The starting design is a nanobody that sits against a DUF4238 domain-containing protein from Bradyrhizobium niftali, mainly through its CDR2 loop.

Target sequence: MWLDNVGSATWLAKMLMEMRWAILISEEPVFITTDNPVITVHPSLEFKGIKNPETSLMFPISPTRLLHIDNRMTEPDGQYYPLKTNPGAMNGLLWRYAINAMYSSRHPDYVCDEICADADAQGFTSTGAEGGTRQVKEL

Starting binder: DVQLQESGGGLVQAGGSLRLSCAASGSISSFFELGWWRQAPGKEREFVARIDFVSFTELADSVKGRFTISIDSAENTLALQMNRLKPEDTAVYYCFARNRREYWGQGTQVTVSS

Backbone model:
Amino acid sequence: MWLDNVGSATWLAKMLMEMRWAILISEEPVFITTDNPVITVHPSLEFKGIKNPETSLMFPISPTRLLHIDNRMTEPDGQYYPLKTNPGAMNGLLWRYAINAMYSSRHPDYVCDEICADADAQGFTSTGAEGGTRQVKEL
Amino acid sequence: DVQLQESGGGLVQAGGSLRLSCAASGSISSFFELGWWRQAPGKEREFVARIDFVSFTELADSVKGRFTISIDSAENTLALQMNRLKPEDTAVYYCFARNRREYWGQGTQVTVSS
């Protein structure tokens, strides 16, 4: 299907091959996926171009492994890195860009609690309400 | 608003070690970036280290191999382990957190004597 646009796919593939590839590993099966699993991320929450220094792509490839592609060109390519942070921020971004469905190997309430966990921090609390309704499917 | 509070600064002889900690009033794991910056008298604030929400780290060239940044999620703290300290590391060290907004701690003084 997407191969019907070979010129665009070839250009994107070449661009991604010039970027740094890393794999995040979790001991626990914490990464969700969705029906739109390859996302771009920038701290502004807007797309700022694939070559922007703070733009990355995230692609959950299993519940314990996530492919991270970025522009950290001084870092080694193809390395594995342990996840040392709460997965909620990452899973929240993955879910934000889902079209119709989210998939989790853990119970969806556990995932939602991690994403929606309240902190007594005024700038980044859940006081602005959680996201919209989407289908949630346990794997 | 998020509040950040540093601790662990002080006076140490060259070659010594210090461990800085930064406590946050909210979940420290919810930020896109956490880090340490420093400012010596008469100089601009300069980058020292960061760790992002996907656990990738970056250190300034001047501290690579000597400093380590880490997160303790259970204690809700950001840490900077500083080893083999040099007099040029003398500065006020600031905890930094960022999502769409930037948040700074009050700073902790680190003084390295020769």
């Amino acid at each position: 299907m997407w191969l019907d646009n070979v010129g665009s796919a070839t250009w994107l593939a070449k661009m991604l091959m010039e970027m740094r590839w890393a794999i995040l590993i979790s001991e626990e099966p914490v990464f969700i996926t969705t029906d739109n699993p390859v996302i771009t991320v920038h701290p502004s929450l807007e797309f700022k171009g694939i070559k922007n220094p703070e733009t990355s792509l995230m692609f959950p490839i299993s519940p314990t492994r996530l492919l991270h592609i970025d522009n950290r060109m001084t870092e080694p390519d193809g390395q594995y890195y342990p996840l040392k942070t709460n997965p909620g921020a990452m899973n929240g971004l993955l879910w934000r860009y889902a079209i119709n469905a989210m998939y989790s190997s853990r119970h969806p309430d556990y995932v939602c609690d991690e994403i929606c966990a309240d902190a007594d921090a005024q700038g980044f609390t859940s006081t602005g309400a959680e996201g919209g309704t989407r289908q949630v499917k346990e794997l | 608003d998020v509040q950040l509070q540093e601790s662990g600064g002080g006076l140490v002889q060259a070659g010594g070690s210090l461990r800085l900690s930064c406590a946050a009033s909210g979940s420290i794991s919810s930020f896109f970036e956490l880090g340490w910056w420093r400012q010596a008298p008469g100089k601009e604030r300069e980058f020292v280290a960061r760790i992002d929400f996907v656990s990738f780290t970056e250190l300034a060239d001047s501290v690579k191999g000597r400093f380590t940044i880490s997160i303790d999620s259970a204690e809700n703290t950001l840490a900077l382990q500083m080893n083999r300290l040099k007099p040029e590391d003398t500065a006020v060290y600031y905890c930094f957190a960022r999502n769409r907004r930037e948040y700074w701690g009050q700073g902790t003084q680190v003084t390295v004597s020769s």

Numbering is sequential along each chain, not an antibody scheme. Binder F53, V54 and F56 cover a largely hydrophobic surface that includes target L24, Y81, M90 and L93, while CDR1 and CDR3 meet target P43, L45 and E54. All structures and binding effects here are computed, and none has been tested experimentally. Each mutant makes substitutions in the running best, initially the starting binder.

True or false: R50L with Y103D would boost affinity. False; predicted affinity goes down. Binder R50 lies near the like-charged target R72, and binder Y103 has no lasting contact. The mutant cannot be placed reliably, and the old contacts do not explain why.

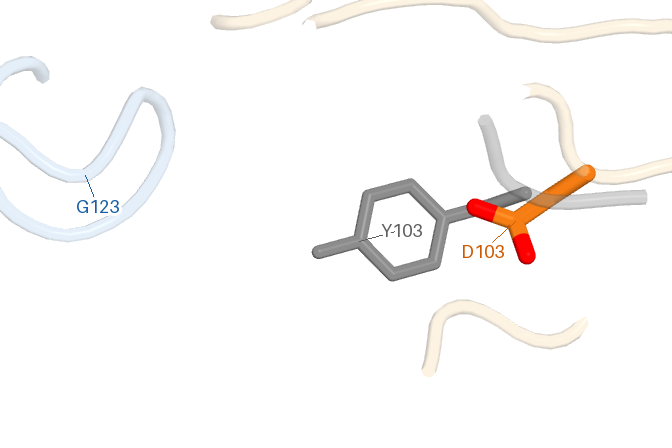
Y103D near target G123, with the old side chain gray, the new one orange and the target blue. Here and below, any dashes link polar atoms that lie close in one sampled model; only those that persist from model to model count as bonds in the text.

Give me a call on S55G with R98H: keep, cut, or indifferent? Keep; modeled binding improves, making this the running best. Glycine gives up serine's hydrogen bonds to target K84 and T85. Histidine still rests on target P43 and replaces arginine's salt bridge to target E54 with a hydrogen bond. The binder shifts, and its R50 and R100 gain hydrogen bonds to the target backbone at P53 and P43, respectively.

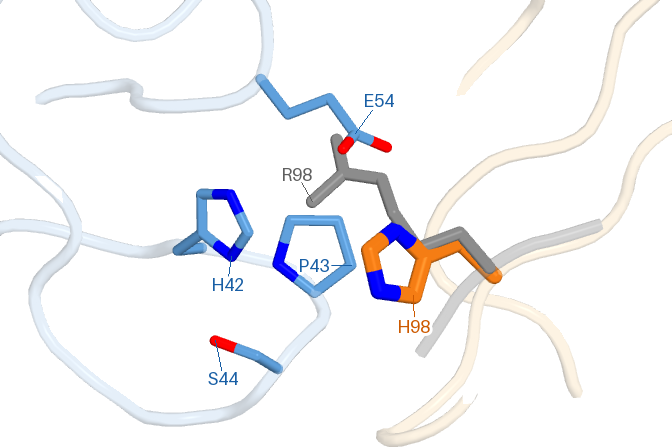
R98H near target P43 and E54, with the old binder laid onto the new pose.

Any binding benefit from F56W with N99T? None; the pair is a large predicted liability. Binder F56 nestles among target A22, L24, H68, R72 and Y81, whereas binder N99 only grazes the surface. No convincing placement emerges afterward. Tryptophan may be too bulky, though its effect is not isolated.

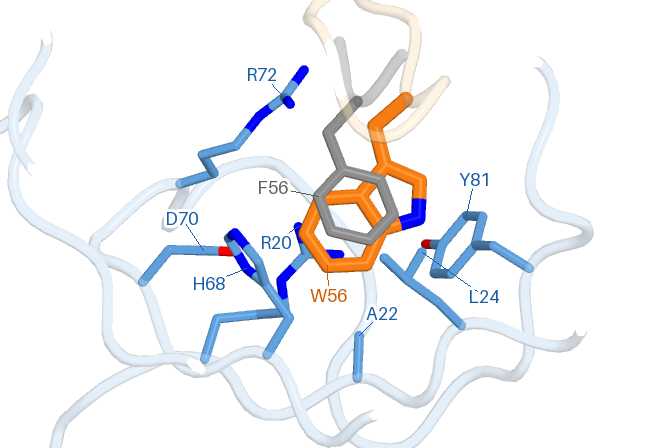
F56W among target A22, L24, H68 and Y81.

True or false: E33Y with E58H would tighten binding. False; computed affinity falls sharply, and the binder's position becomes uncertain. Binder E33 lies against the like-charged target E54, while binder E58 hydrogen-bonds to target T74 and the M73 backbone. Removing both acids near the positive target R72 may cost more than any repulsion it relieves.

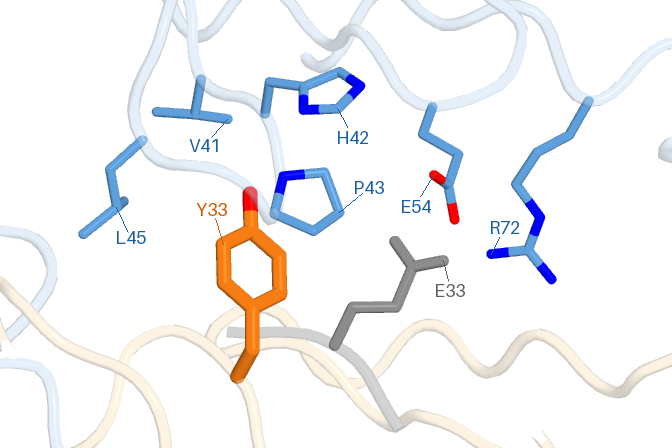
E33Y near target P43, E54 and R72.

Keep, cut, or indifferent on L34V, D52N and E58D together? Keep; predicted binding improves, and all three carry forward. Binder position 34 has no steady contact before or after. Binder N52 and D58 rest against target R72, giving up, respectively, a salt bridge to it and hydrogen bonds to target M73 and T74. Meanwhile, binder S27 and F31 engage target A121 and Q122, which may compensate.

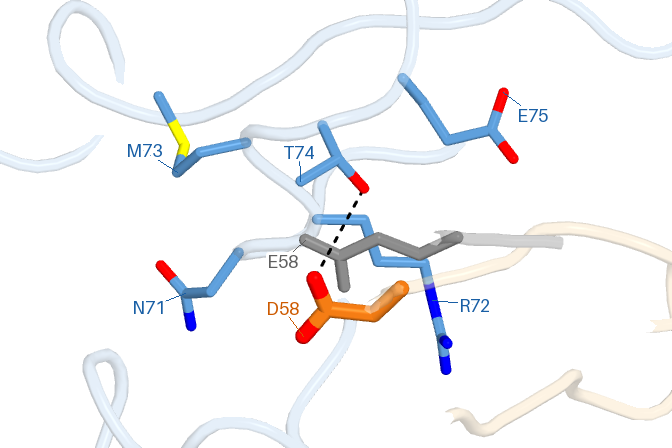
E58D beside target R72, M73, T74 and E75.

Does binding benefit from F31L with D58E? No benefit and no harm are predicted, so the running best stands. Leucine loses phenylalanine's contact with target Q122, and either acid at binder position 58 leans on target R72. The Q122 contact may be dispensable, unless the substitutions offset each other.

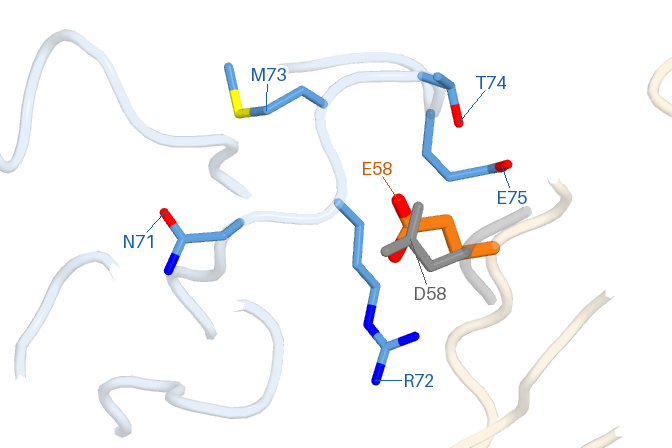
D58E beside target R72, T74 and E75.

True or false: F56L would raise affinity. True; predicted affinity goes up, and this becomes the running best. Leucine retains contact with target L24, H68 and Y81, lets go of R20 and A22, and trades a backbone hydrogen bond to target R72 for packing. Binder R50 regains its bond to target P53. A smaller hydrophobic side chain apparently fits this patch more comfortably.

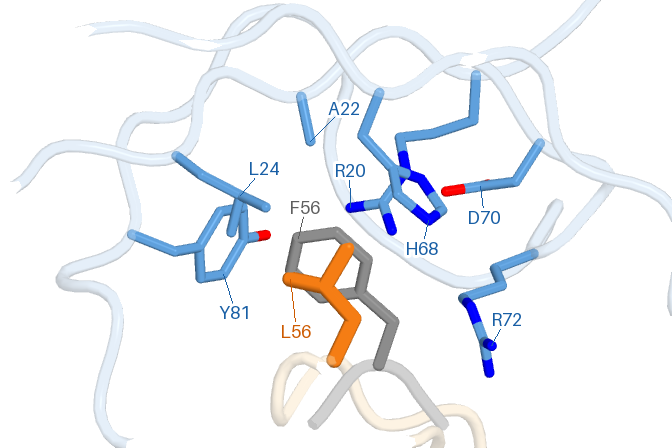
F56L among target L24, H68, R72 and Y81.

What is your call on G55T with T57R: keep, cut, or indifferent? Cut; modeled binding worsens greatly, with no dependable arrangement of the complex. Beforehand, binder G55 only brushes target T85, and binder T57 skims target R72 and E75. Threonine might crowd the loop, or arginine might repel target R72.

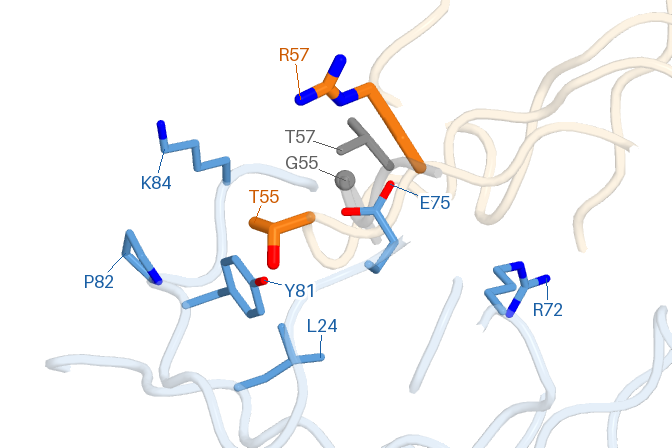
G55T and T57R near target R72, E75, Y81 and K84.

Is there any benefit from F53L? No, it is a predicted liability. Leucine preserves the backbone hydrogen bond to target T85 and the packing on target A89 and M90, but no longer reaches target M58 or L93. It probably underfills this hydrophobic pocket.

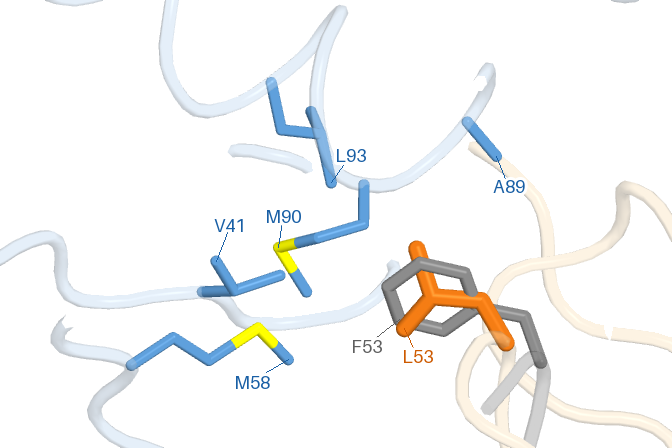
F53L among target M58, A89, M90 and L93.

True or false: F53Y with F96L would strengthen binding. False; expected affinity drops steeply. Tyrosine keeps target L93 and the T85 bond but leaves target M58, A89 and M90 for V41 and F124. Binder position 96 loses its faint contact with target E54. The added hydroxyl may suit the greasy pocket poorly, though F96L could share the blame.

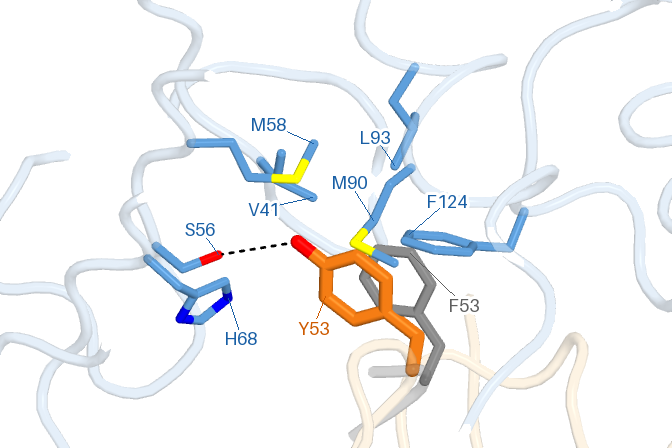
F53Y among target V41, M58, M90, L93 and F124.

Would you keep, cut, or be indifferent to R50L with R100G? Cut; predicted binding is far weaker, and the mutant has no clear placement. Binder R50 hydrogen-bonds to the target P53 backbone, which a leucine side chain cannot do. Binder R100 pairs backbones with target P43 and lies across target L45 and F124. Glycine would forfeit that packing and may loosen CDR3.

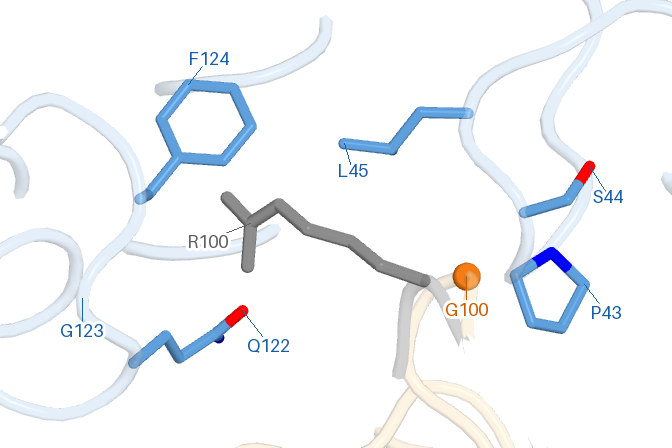
R100G near target P43, L45 and F124, with the mutant laid onto the earlier pose.

Any gain in binding from H98R? None; the model predicts a heavy loss and cannot position the binder with confidence. Histidine fits against target P43 and E54 and hydrogen-bonds to the latter. This lone reversal suggests that, in the running best, its compact ring matters more than arginine's positive charge.

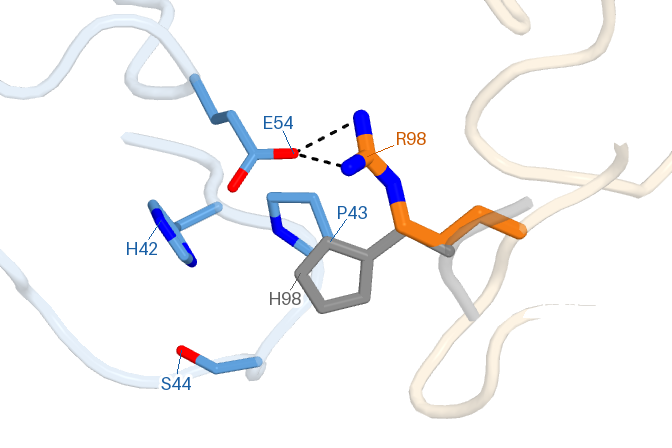
H98R near target H42, P43 and E54.

True or false: D58E with F96Y would increase affinity. True; computed affinity rises, and both join the running best. The longer glutamate keeps a hydrogen bond to target T74 and also reaches the backbone of target M73 and T74. Tyrosine turns a glancing contact with target E54 into packing and a hydrogen bond. Since D58E brought no gain alongside F31L, tyrosine may be important, but the backgrounds differ and neither substitution is tested alone.

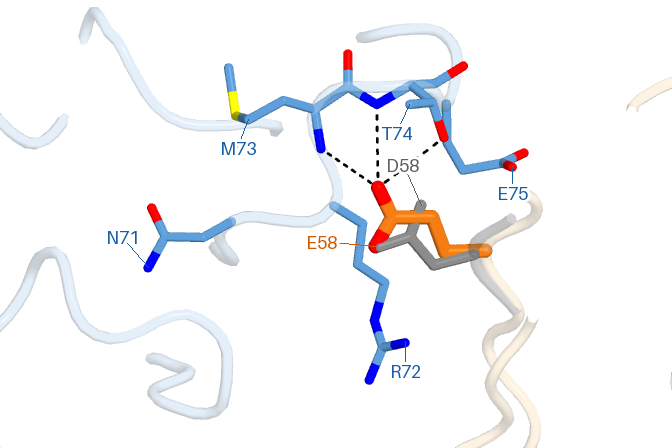
D58E beside target R72, M73, T74 and E75.

Make a call on E33L with L56D: keep, cut, or indifferent? Cut; modeled binding is much worse, and the mutant's contacts cannot be assigned reliably. Binder E33 now forms a salt bridge with target R72, which leucine cannot make. Aspartate brings a charge to where binder L56 meets target L24, H68 and Y81. Either change could be costly.

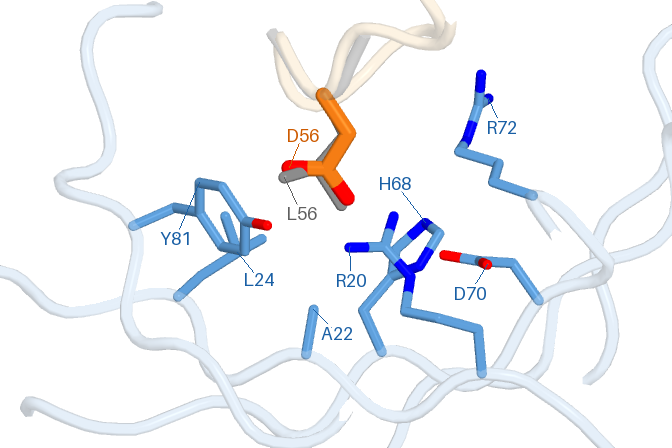
L56D near target L24, H68 and Y81, with the mutant laid onto the earlier pose.

Does V54N bring any benefit? No, it carries a large predicted penalty. Valine touches target L24 and M90, whereas asparagine retains only L24. The binder shifts, losing contacts with target L45, P53 and Q122. A polar amide seems ill suited to this nonpolar spot.

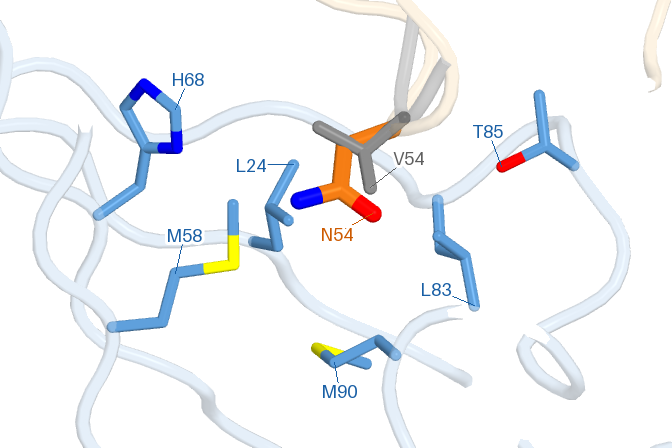
V54N among target L24, H68, L83 and M90.

True or false: E33Y with E58D would improve affinity. False; predicted affinity falls a long way. Tyrosine lies against target P43 and E54 but sacrifices the salt bridge to target R72. Aspartate forms its own bridge to R72 and still bonds to target T74, yet loses the target backbone at M73 and T74. The new contacts apparently fail to cover the losses.

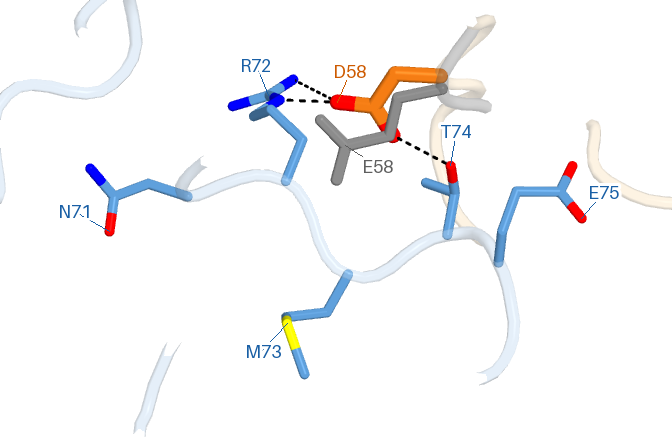
E58D beside target R72, M73 and T74.

The best design overall carries L34V, D52N, S55G, F56L, F96Y and R98H, with position 58 back at glutamate. It is predicted to bind far better than the start.

Final binder: DVQLQESGGGLVQAGGSLRLSCAASGSISSFFEVGWWRQAPGKEREFVARINFVGLTELADSVKGRFTISIDSAENTLALQMNRLKPEDTAVYYCYAHNRREYWGQGTQVTVSS

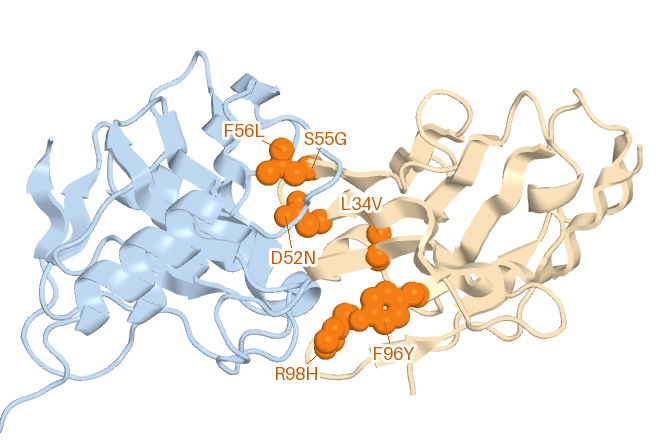
The whole final complex, with the target pale blue, the binder pale orange and side chains that differ from the start as orange spheres.

The predictions favor a binder with a closely fitted hydrophobic CDR2: phenylalanine at 53 for target M58, A89, M90 and L93, valine at 54 for target L24 and M90, and leucine at 56 for target L24, H68 and Y81. Around that core, they favor binder glutamates at 33 and 58 facing the target's R72 to E75 loop, and binder Y96 and H98 hydrogen-bonding to target E54. Binder R50 and R100 hold the target backbone at P53 and P43. Single substitutions support the choices at binder positions 53, 54, 56 and 98, while the rest depend on combined changes.

The predictions disfavor shrinking binder F53, making 54 polar or returning 98 to arginine. With less certainty, they also argue against tyrosine at 53, extra bulk or charge at 55 to 57, and removing binder E33, R50 or R100, even though E33 and R50 each sit near a like charge.